# Mutating a minibinder against a HicA family toxin

The target is a type II toxin-antitoxin system HicA family toxin from Candidatus Accumulibacter.

Target sequence: MTPPTVSNVEKFAKLRRALADMAGSANTSSRGFAALLREFGFCLRPPGGTGHVVVTHPAFMLGPDDEANYNGEHGKGNAIKRPYIKKFLKLVDSNKEALEGYLK

Starting binder sequence: SPEVERAASRGFRGQLERKLAKVETFRQLGRLARYARDYVRQFVSDPVRRRRLLALADRLVARKLAELRRAA

Here is the predicted structure of the unmutated complex.
């Protein structure tokens, strides 16, 4: 008899809570944000010359009109601007069903 | 992973058709066509399946191009 695990039932919800907490935070590191996106299954392509990170997902198309990218290296420090985090919060909410199926 | 490739392959046509329905300009079409081909190359490694999906994308894009030319 195997008890239910938190990861099997609530993995999307756990990751969404973490992302929402980052969206409310004053200082979120670029490394921490990228790590969380990778936990959702996003593929991150490092910037060539502009600092922008191109983001894709195997369970749904993200572009080109609502292209999911962000600048991880713009300006000083390693902080991610809050509007980028809020954009990804909206993206994961809009693709909840696909992400829940992928993350199980 | 095989599960990832299978999921991307199964959803590809429907997602591309929905995005094509929203295209109104030649520039939008060109951007979508490039994006769709890059998506297949990224997530579909089997050469037979990749070739099939790239050909499908080209056919759907060509159909939409003809529609835009008639509307112009």
């Amino acid at each position: 008899m195997t008890p239910p695990t938190v990861s099997n039932v609530e993995k999307f919800a756990k990751l969404r809570r973490a992302l929402a907490d980052m969206a409310g935070s004053a200082n979120t590191s670029s490394r921490g944000f990228a790590a969380l996106l990778r936990e959702f299954g996003f593929c991150l392509r490092p910037p060539g010359g502009t600092g922008h990170v191109v983001v894709t997902h195997p369970a749904f198309m993200l572009g080109p009109d609502d292209e999911a990218n962000y600048n991880g290296e713009h300006g000083k420090g390693n902080a991610i601007k809050r509007p980028y985090i809020k954009k990804f919060l909206k993206l994961v909410d809009s693709n909840k069903e696909a992400l829940e199926g992928y993350l199980k | 992973s095989p599960e990832v490739e299978r999921a991307a392959s199964r959803g590809f046509r429907g997602q591309l058709e929905r995005k094509l329905a929203k295209v109104e300009t030649f520039r939008q079409l060109g951007r979508l066509a490039r994006y769709a081909r890059d998506y297949v190359r990224q997530f579909v490694s089997d050469p037979v399946r990749r070739r099939r999906l790239l050909a499908l994308a080209d056919r759907l894009v060509a159909r939409k191009l003809a529609e835009l030319r008639r509307a112009a």

All structures and effects on binding described here were computed by a prediction model, not measured in a laboratory.

## E24→R and Y39→H

The first candidate combined E24→R in a binder loop with Y39→H in helix 3, and predicted affinity increased. Neither residue at position 24 touched the target consistently. Y39 had hydrogen-bonded to the target's backbone at H57 and P58. The smaller histidine kept the P58 bond and rested against P58 and M61, perhaps fitting this loop more closely, although the mutations were not tested separately. Both were carried forward.

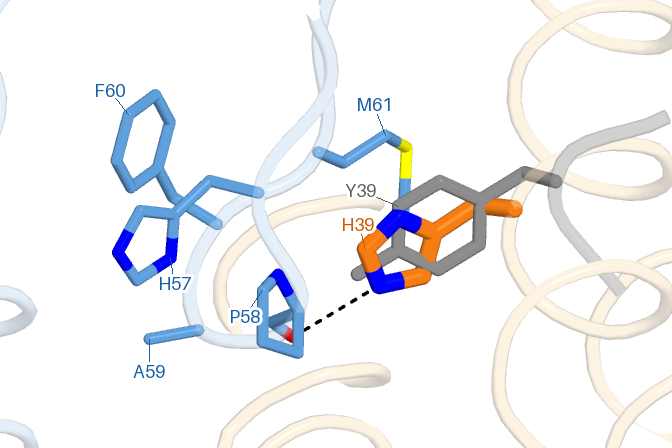
Y39→H is shown beside target residues H57 to M61, with the old side chain gray, the new one orange and the target's residues blue. Throughout, dashed lines are the polar contacts of just the one model drawn; a bond that most other predictions lack is treated as absent in the text.

## A7→V and Q15→I

Pairing A7→V in helix 1 with Q15→I in helix 2 was predicted to be harmful. Valine kept alanine's contacts with target A59 and Y102. Isoleucine lay against F60 and M61 but lacked glutamine's hydrogen bonds to the A59 and M61 backbone, a plausible cost of removing the amide. Neither mutation was kept.

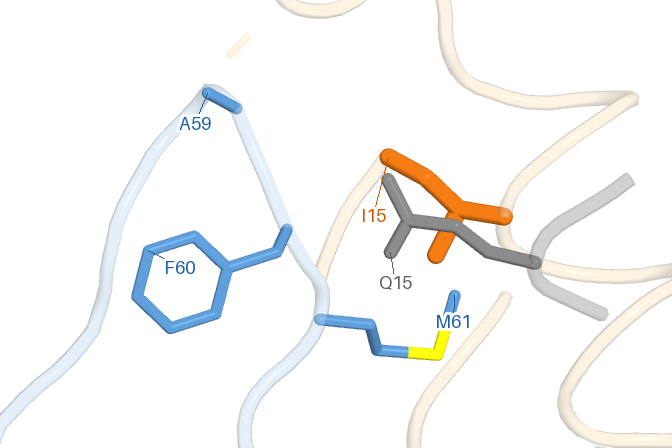
Q15→I is shown with target A59, F60 and M61.

## A7→S and F43→Y

With A7→S and the helix 3 mutation F43→Y, the candidate came out behind in the prediction and was dropped. Serine touched target Y102 but no longer A59. Tyrosine added a hydrogen bond to target T56 while losing C43, so the new bond may not have compensated for the lost nonpolar contacts.

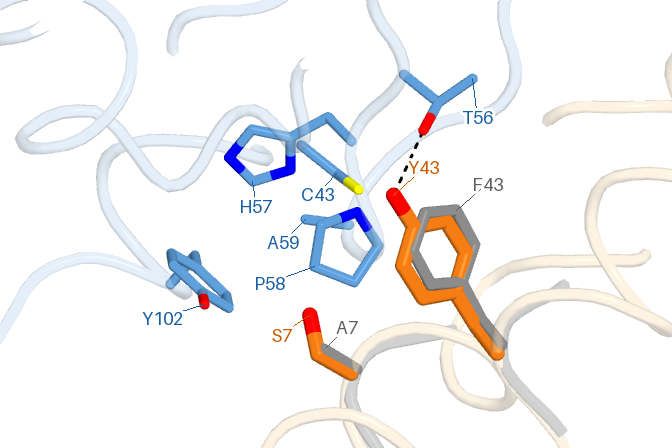
F43→Y and A7→S are shown with target C43, T56 to A59 and Y102.

## Y35→E

On its own, Y35→E in helix 3 was predicted to be beneficial, and this became the best design so far. Tyrosine had covered target L62, G63 and P64. Glutamate gave up P64 but hydrogen-bonded to the G63 backbone. A smaller polar group apparently suited this stretch, even with the like charge of target D66 nearby.

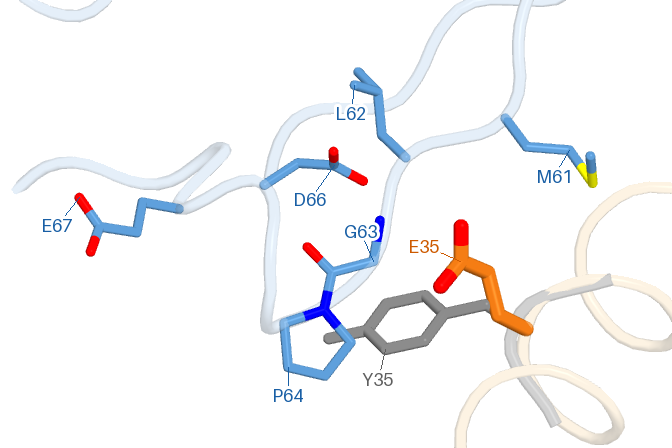
Y35→E is shown with target M61 to P64, D66 and E67.

## Q42→D

Predicted affinity decreased with Q42→D in helix 3. Glutamine had touched and hydrogen-bonded to target T56, whereas the shorter aspartate formed a salt bridge with target R45. Surface ion pairs compete with water, which may explain why the exchange did not pay. Q42 stayed.

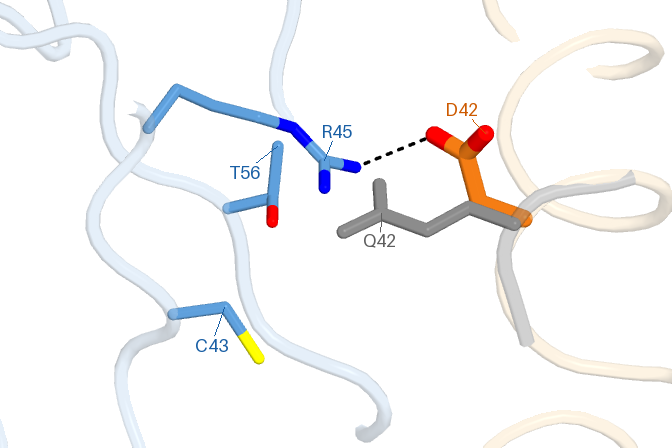
Q42→D is shown with target C43, R45 and T56.

## E35→K and F43→Y

A candidate carrying E35→K and F43→Y was less likely to bind, by the model, and was set aside. Lysine removed the like-charge pairing and hydrogen-bonded to the target backbone at G63, P64 and D66. However, binder K19 lost its salt bridge to D66, and Y43 again lost target C43. Either loss could have outweighed the new bonds.

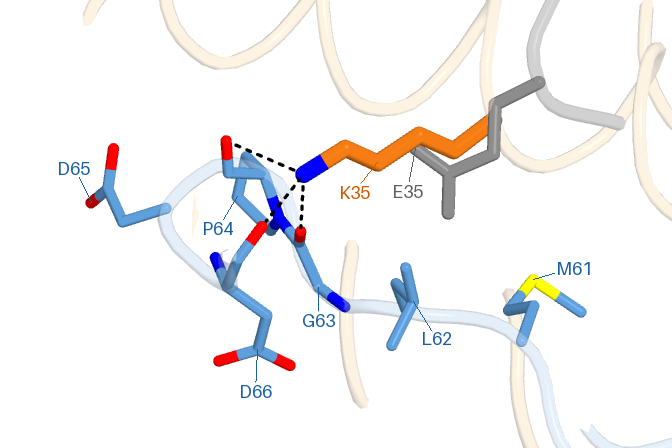
E35→K is shown with target M61 to D66.

## A7→V and Q15→N

Together, A7→V and Q15→N were predicted to be neutral and were not adopted. Valine again touched target A59 and Y102. Asparagine lost the backbone hydrogen bond to A59 but, unlike isoleucine earlier, kept the one to M61. This suggested that an amide was useful at position 15.

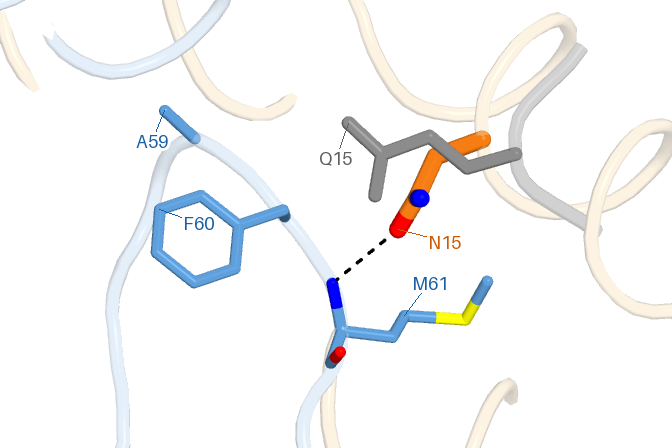
Q15→N is shown with target A59, F60 and M61.

## A8→M and F12→D

Combining A8→M in helix 1 with F12→D in helix 2 was predicted to be strongly deleterious. Methionine touched target A59, but the backbone hydrogen bond between position 8 and target P58 disappeared. F12 had rested against target M61, which aspartate hardly reached. Replacing an aromatic ring with a charge beside that hydrophobic side chain was probably costly. Both mutations were discarded.

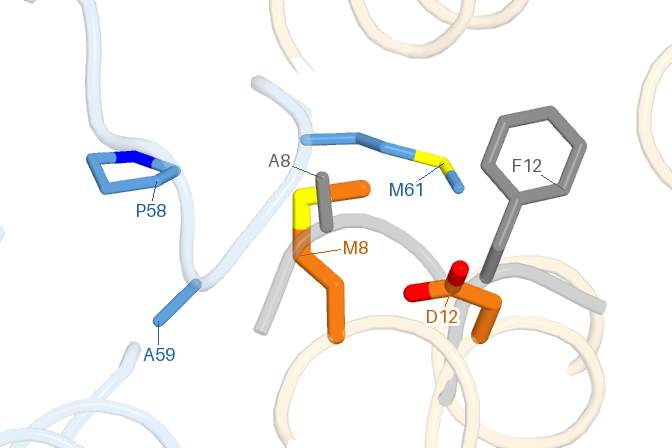
A8→M and F12→D are shown with target P58, A59 and M61.

## V4→Y and F43→I

The candidate with V4→Y in helix 1 and F43→I fell far behind in the prediction and was rejected. V4 had touched target P58, and F43 had spanned C43, T56, H57 and P58. The model could not place the mutant reliably, so its contacts offered no explanation.

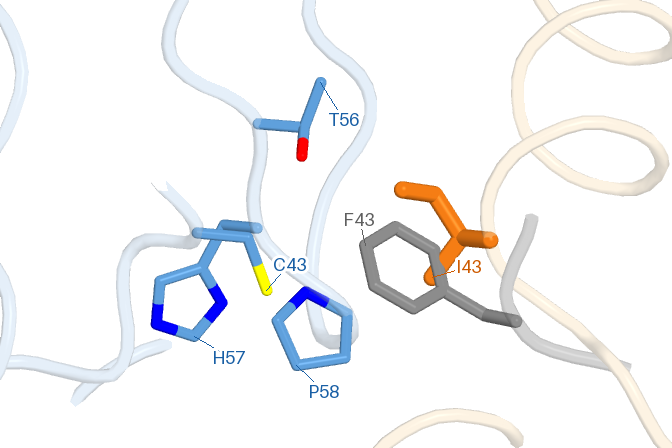
F43→I is shown with target C43, T56, H57 and P58.

## A7→V and E35→N

When A7→V was joined by E35→N, predicted affinity increased, giving a new best design so far. Valine now reached target P58 as well as A59 and Y102. Asparagine hydrogen-bonded to the backbone of both L62 and G63 without putting a negative charge near D66. Binder K19 exchanged its D66 salt bridge for a hydrogen bond to target N95. The neutral amide plausibly helped, but its contribution was not isolated.

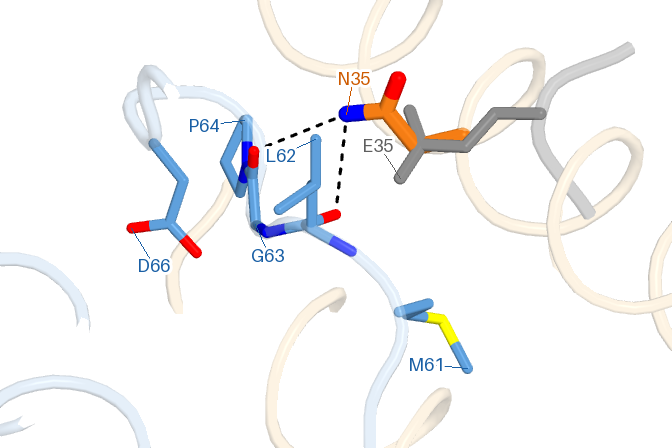
E35→N is shown with target M61 to P64 and D66.

## L16→V and F43→A

Introducing L16→V in helix 2 alongside F43→A was predicted to be very harmful. Valine preserved leucine's contact with target M61, but alanine held none of the ring's contacts. Binder V7 also lost P58, A59 and Y102, suggesting that this end of the interface had loosened. The pair was dropped.

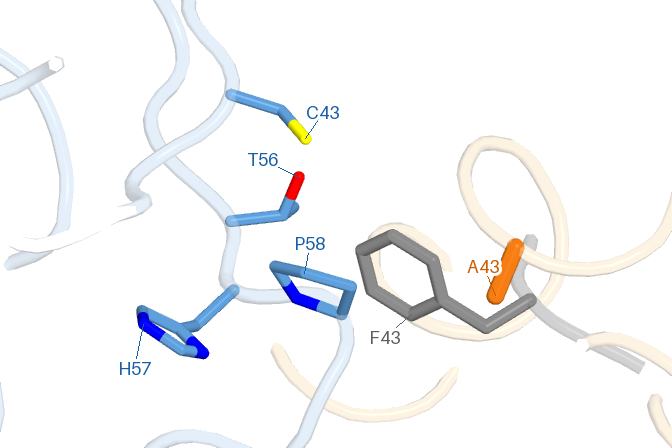
F43→A is shown with target C43, T56, H57 and P58.

## L32→Y

The single mutation L32→Y in helix 3 sharply decreased predicted affinity. Tyrosine retained leucine's contacts with target M61, G63 and P64 and added L62. Yet binder Q28 lost its hydrogen bond to target D65, and binder R31 its bond to the P64 backbone. The bulkier ring may have displaced its neighbors, and leucine was retained.

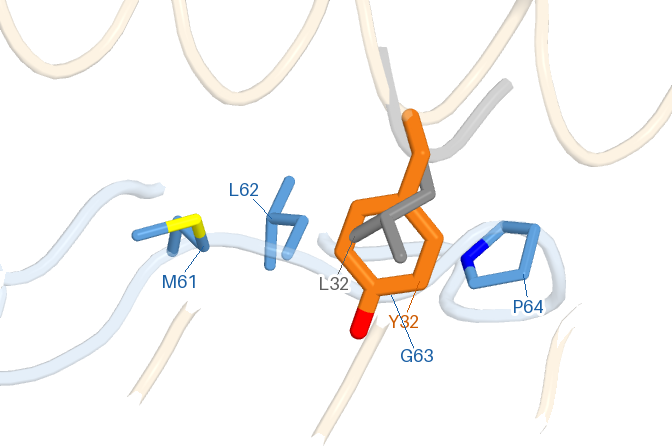
L32→Y is shown with target M61 to P64.

## V7→A and F43→G

The model rated a candidate with V7→A and F43→G less likely to bind, and it was not kept. Neither small residue maintained contact with the target, leaving P58 without either side chain against it. The contacts did not explain why the setback was milder than with L16→V and F43→A.

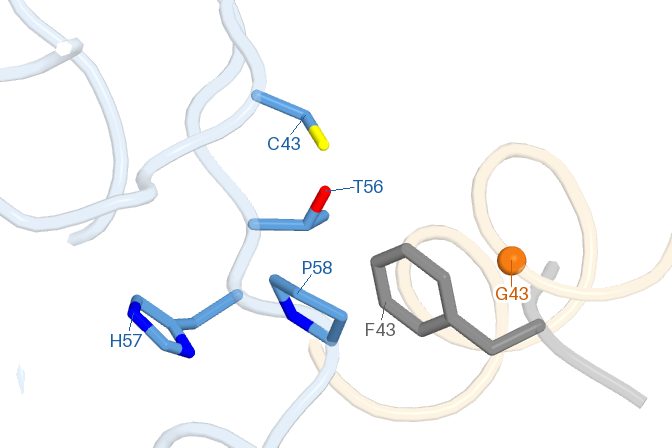
F43→G is shown with target C43, T56, H57 and P58.

## K19→I and F43→T

Predicted affinity decreased greatly with K19→I in helix 2 and F43→T. Isoleucine touched target M61 but could not replace lysine's hydrogen bonds to N95 and the M61 backbone. Of phenylalanine's partners, threonine kept only P58. Both losses probably mattered, and neither mutation went forward.

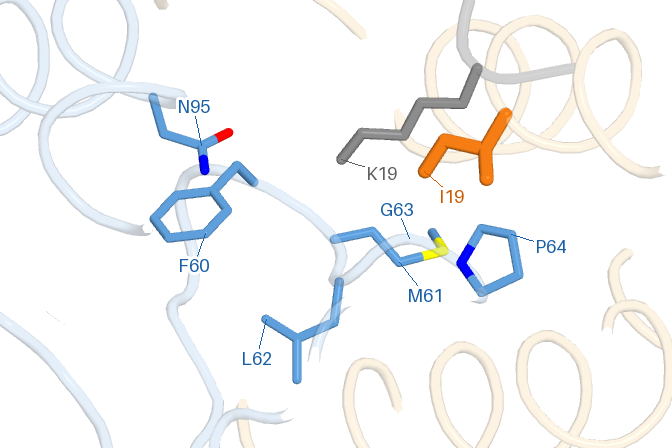
K19→I is shown with target F60 to P64 and N95.

## L16→W and A36→V

This candidate, with L16→W and the helix 3 mutation A36→V, came out behind in the prediction and was discarded. Tryptophan kept contact with target M61, and valine pressed against it where alanine had only grazed it. Meanwhile, binder V7 lost P58, A59 and Y102, so the added bulk may have shifted the binder.

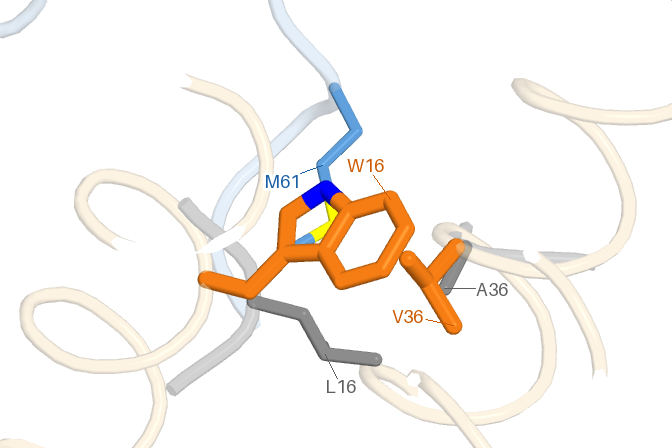
L16→W and A36→V are shown with target M61.

## L16→R

Alone, L16→R was predicted to be highly deleterious and was rejected. Leucine had lain against target M61, whereas arginine hydrogen-bonded to the P58 backbone in a different binding orientation. The hydrophobic surroundings of M61 probably could not accommodate the charge.

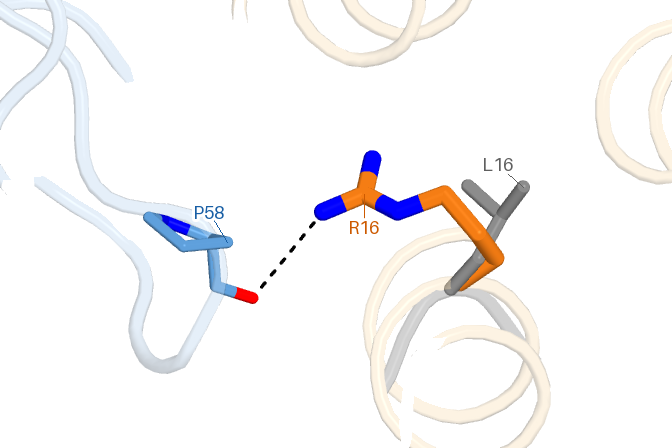
L16→R is shown with target P58, with the old binder laid onto the new pose.

## The final design

The best design overall differed from the start by A7→V, E24→R, Y35→N and Y39→H. It came out far ahead of the start in the prediction, with a confidently modelled interface.

Final binder sequence: SPEVERVASRGFRGQLERKLAKVRTFRQLGRLARNARDHVRQFVSDPVRRRRLLALADRLVARKLAELRRAA

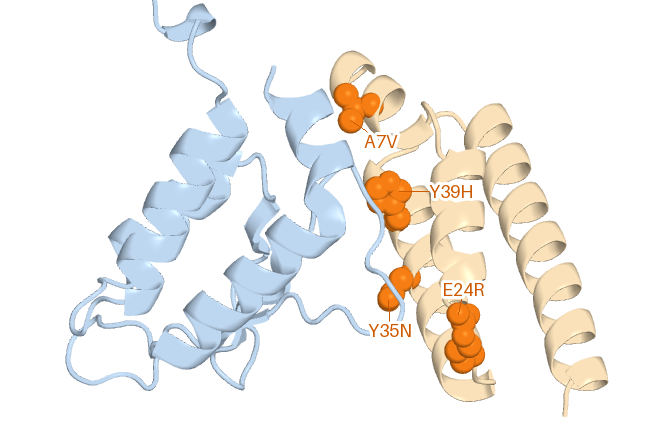
The final complex is shown with the target pale blue, the binder pale orange and the side chains that differ from the start as orange spheres.

## What this target wants from a binder

The predictions favor a binder that follows the target's H57 to D65 loop, covering its nonpolar side chains and hydrogen-bonding to its backbone. Binder F12, L16 and L32 surrounded target M61, while V7 and F43 met P58. Every candidate that replaced F43 fell behind, although each also carried another mutation.

For the loop's backbone, the predictions favor polar side chains at binder Q15, K19, N35 and H39, with compact ones at positions 35 and 39. At the edges, they favor keeping Q42 against target T56, and Q28 and R31 against target D65.

The model's results argue against charges at binder positions 12 and 16, extra bulk around target M61, and nonpolar replacements at binder positions 15 and 19. They also caution against trading established contacts for a new salt bridge or hydrogen bond, which did not reliably increase predicted affinity.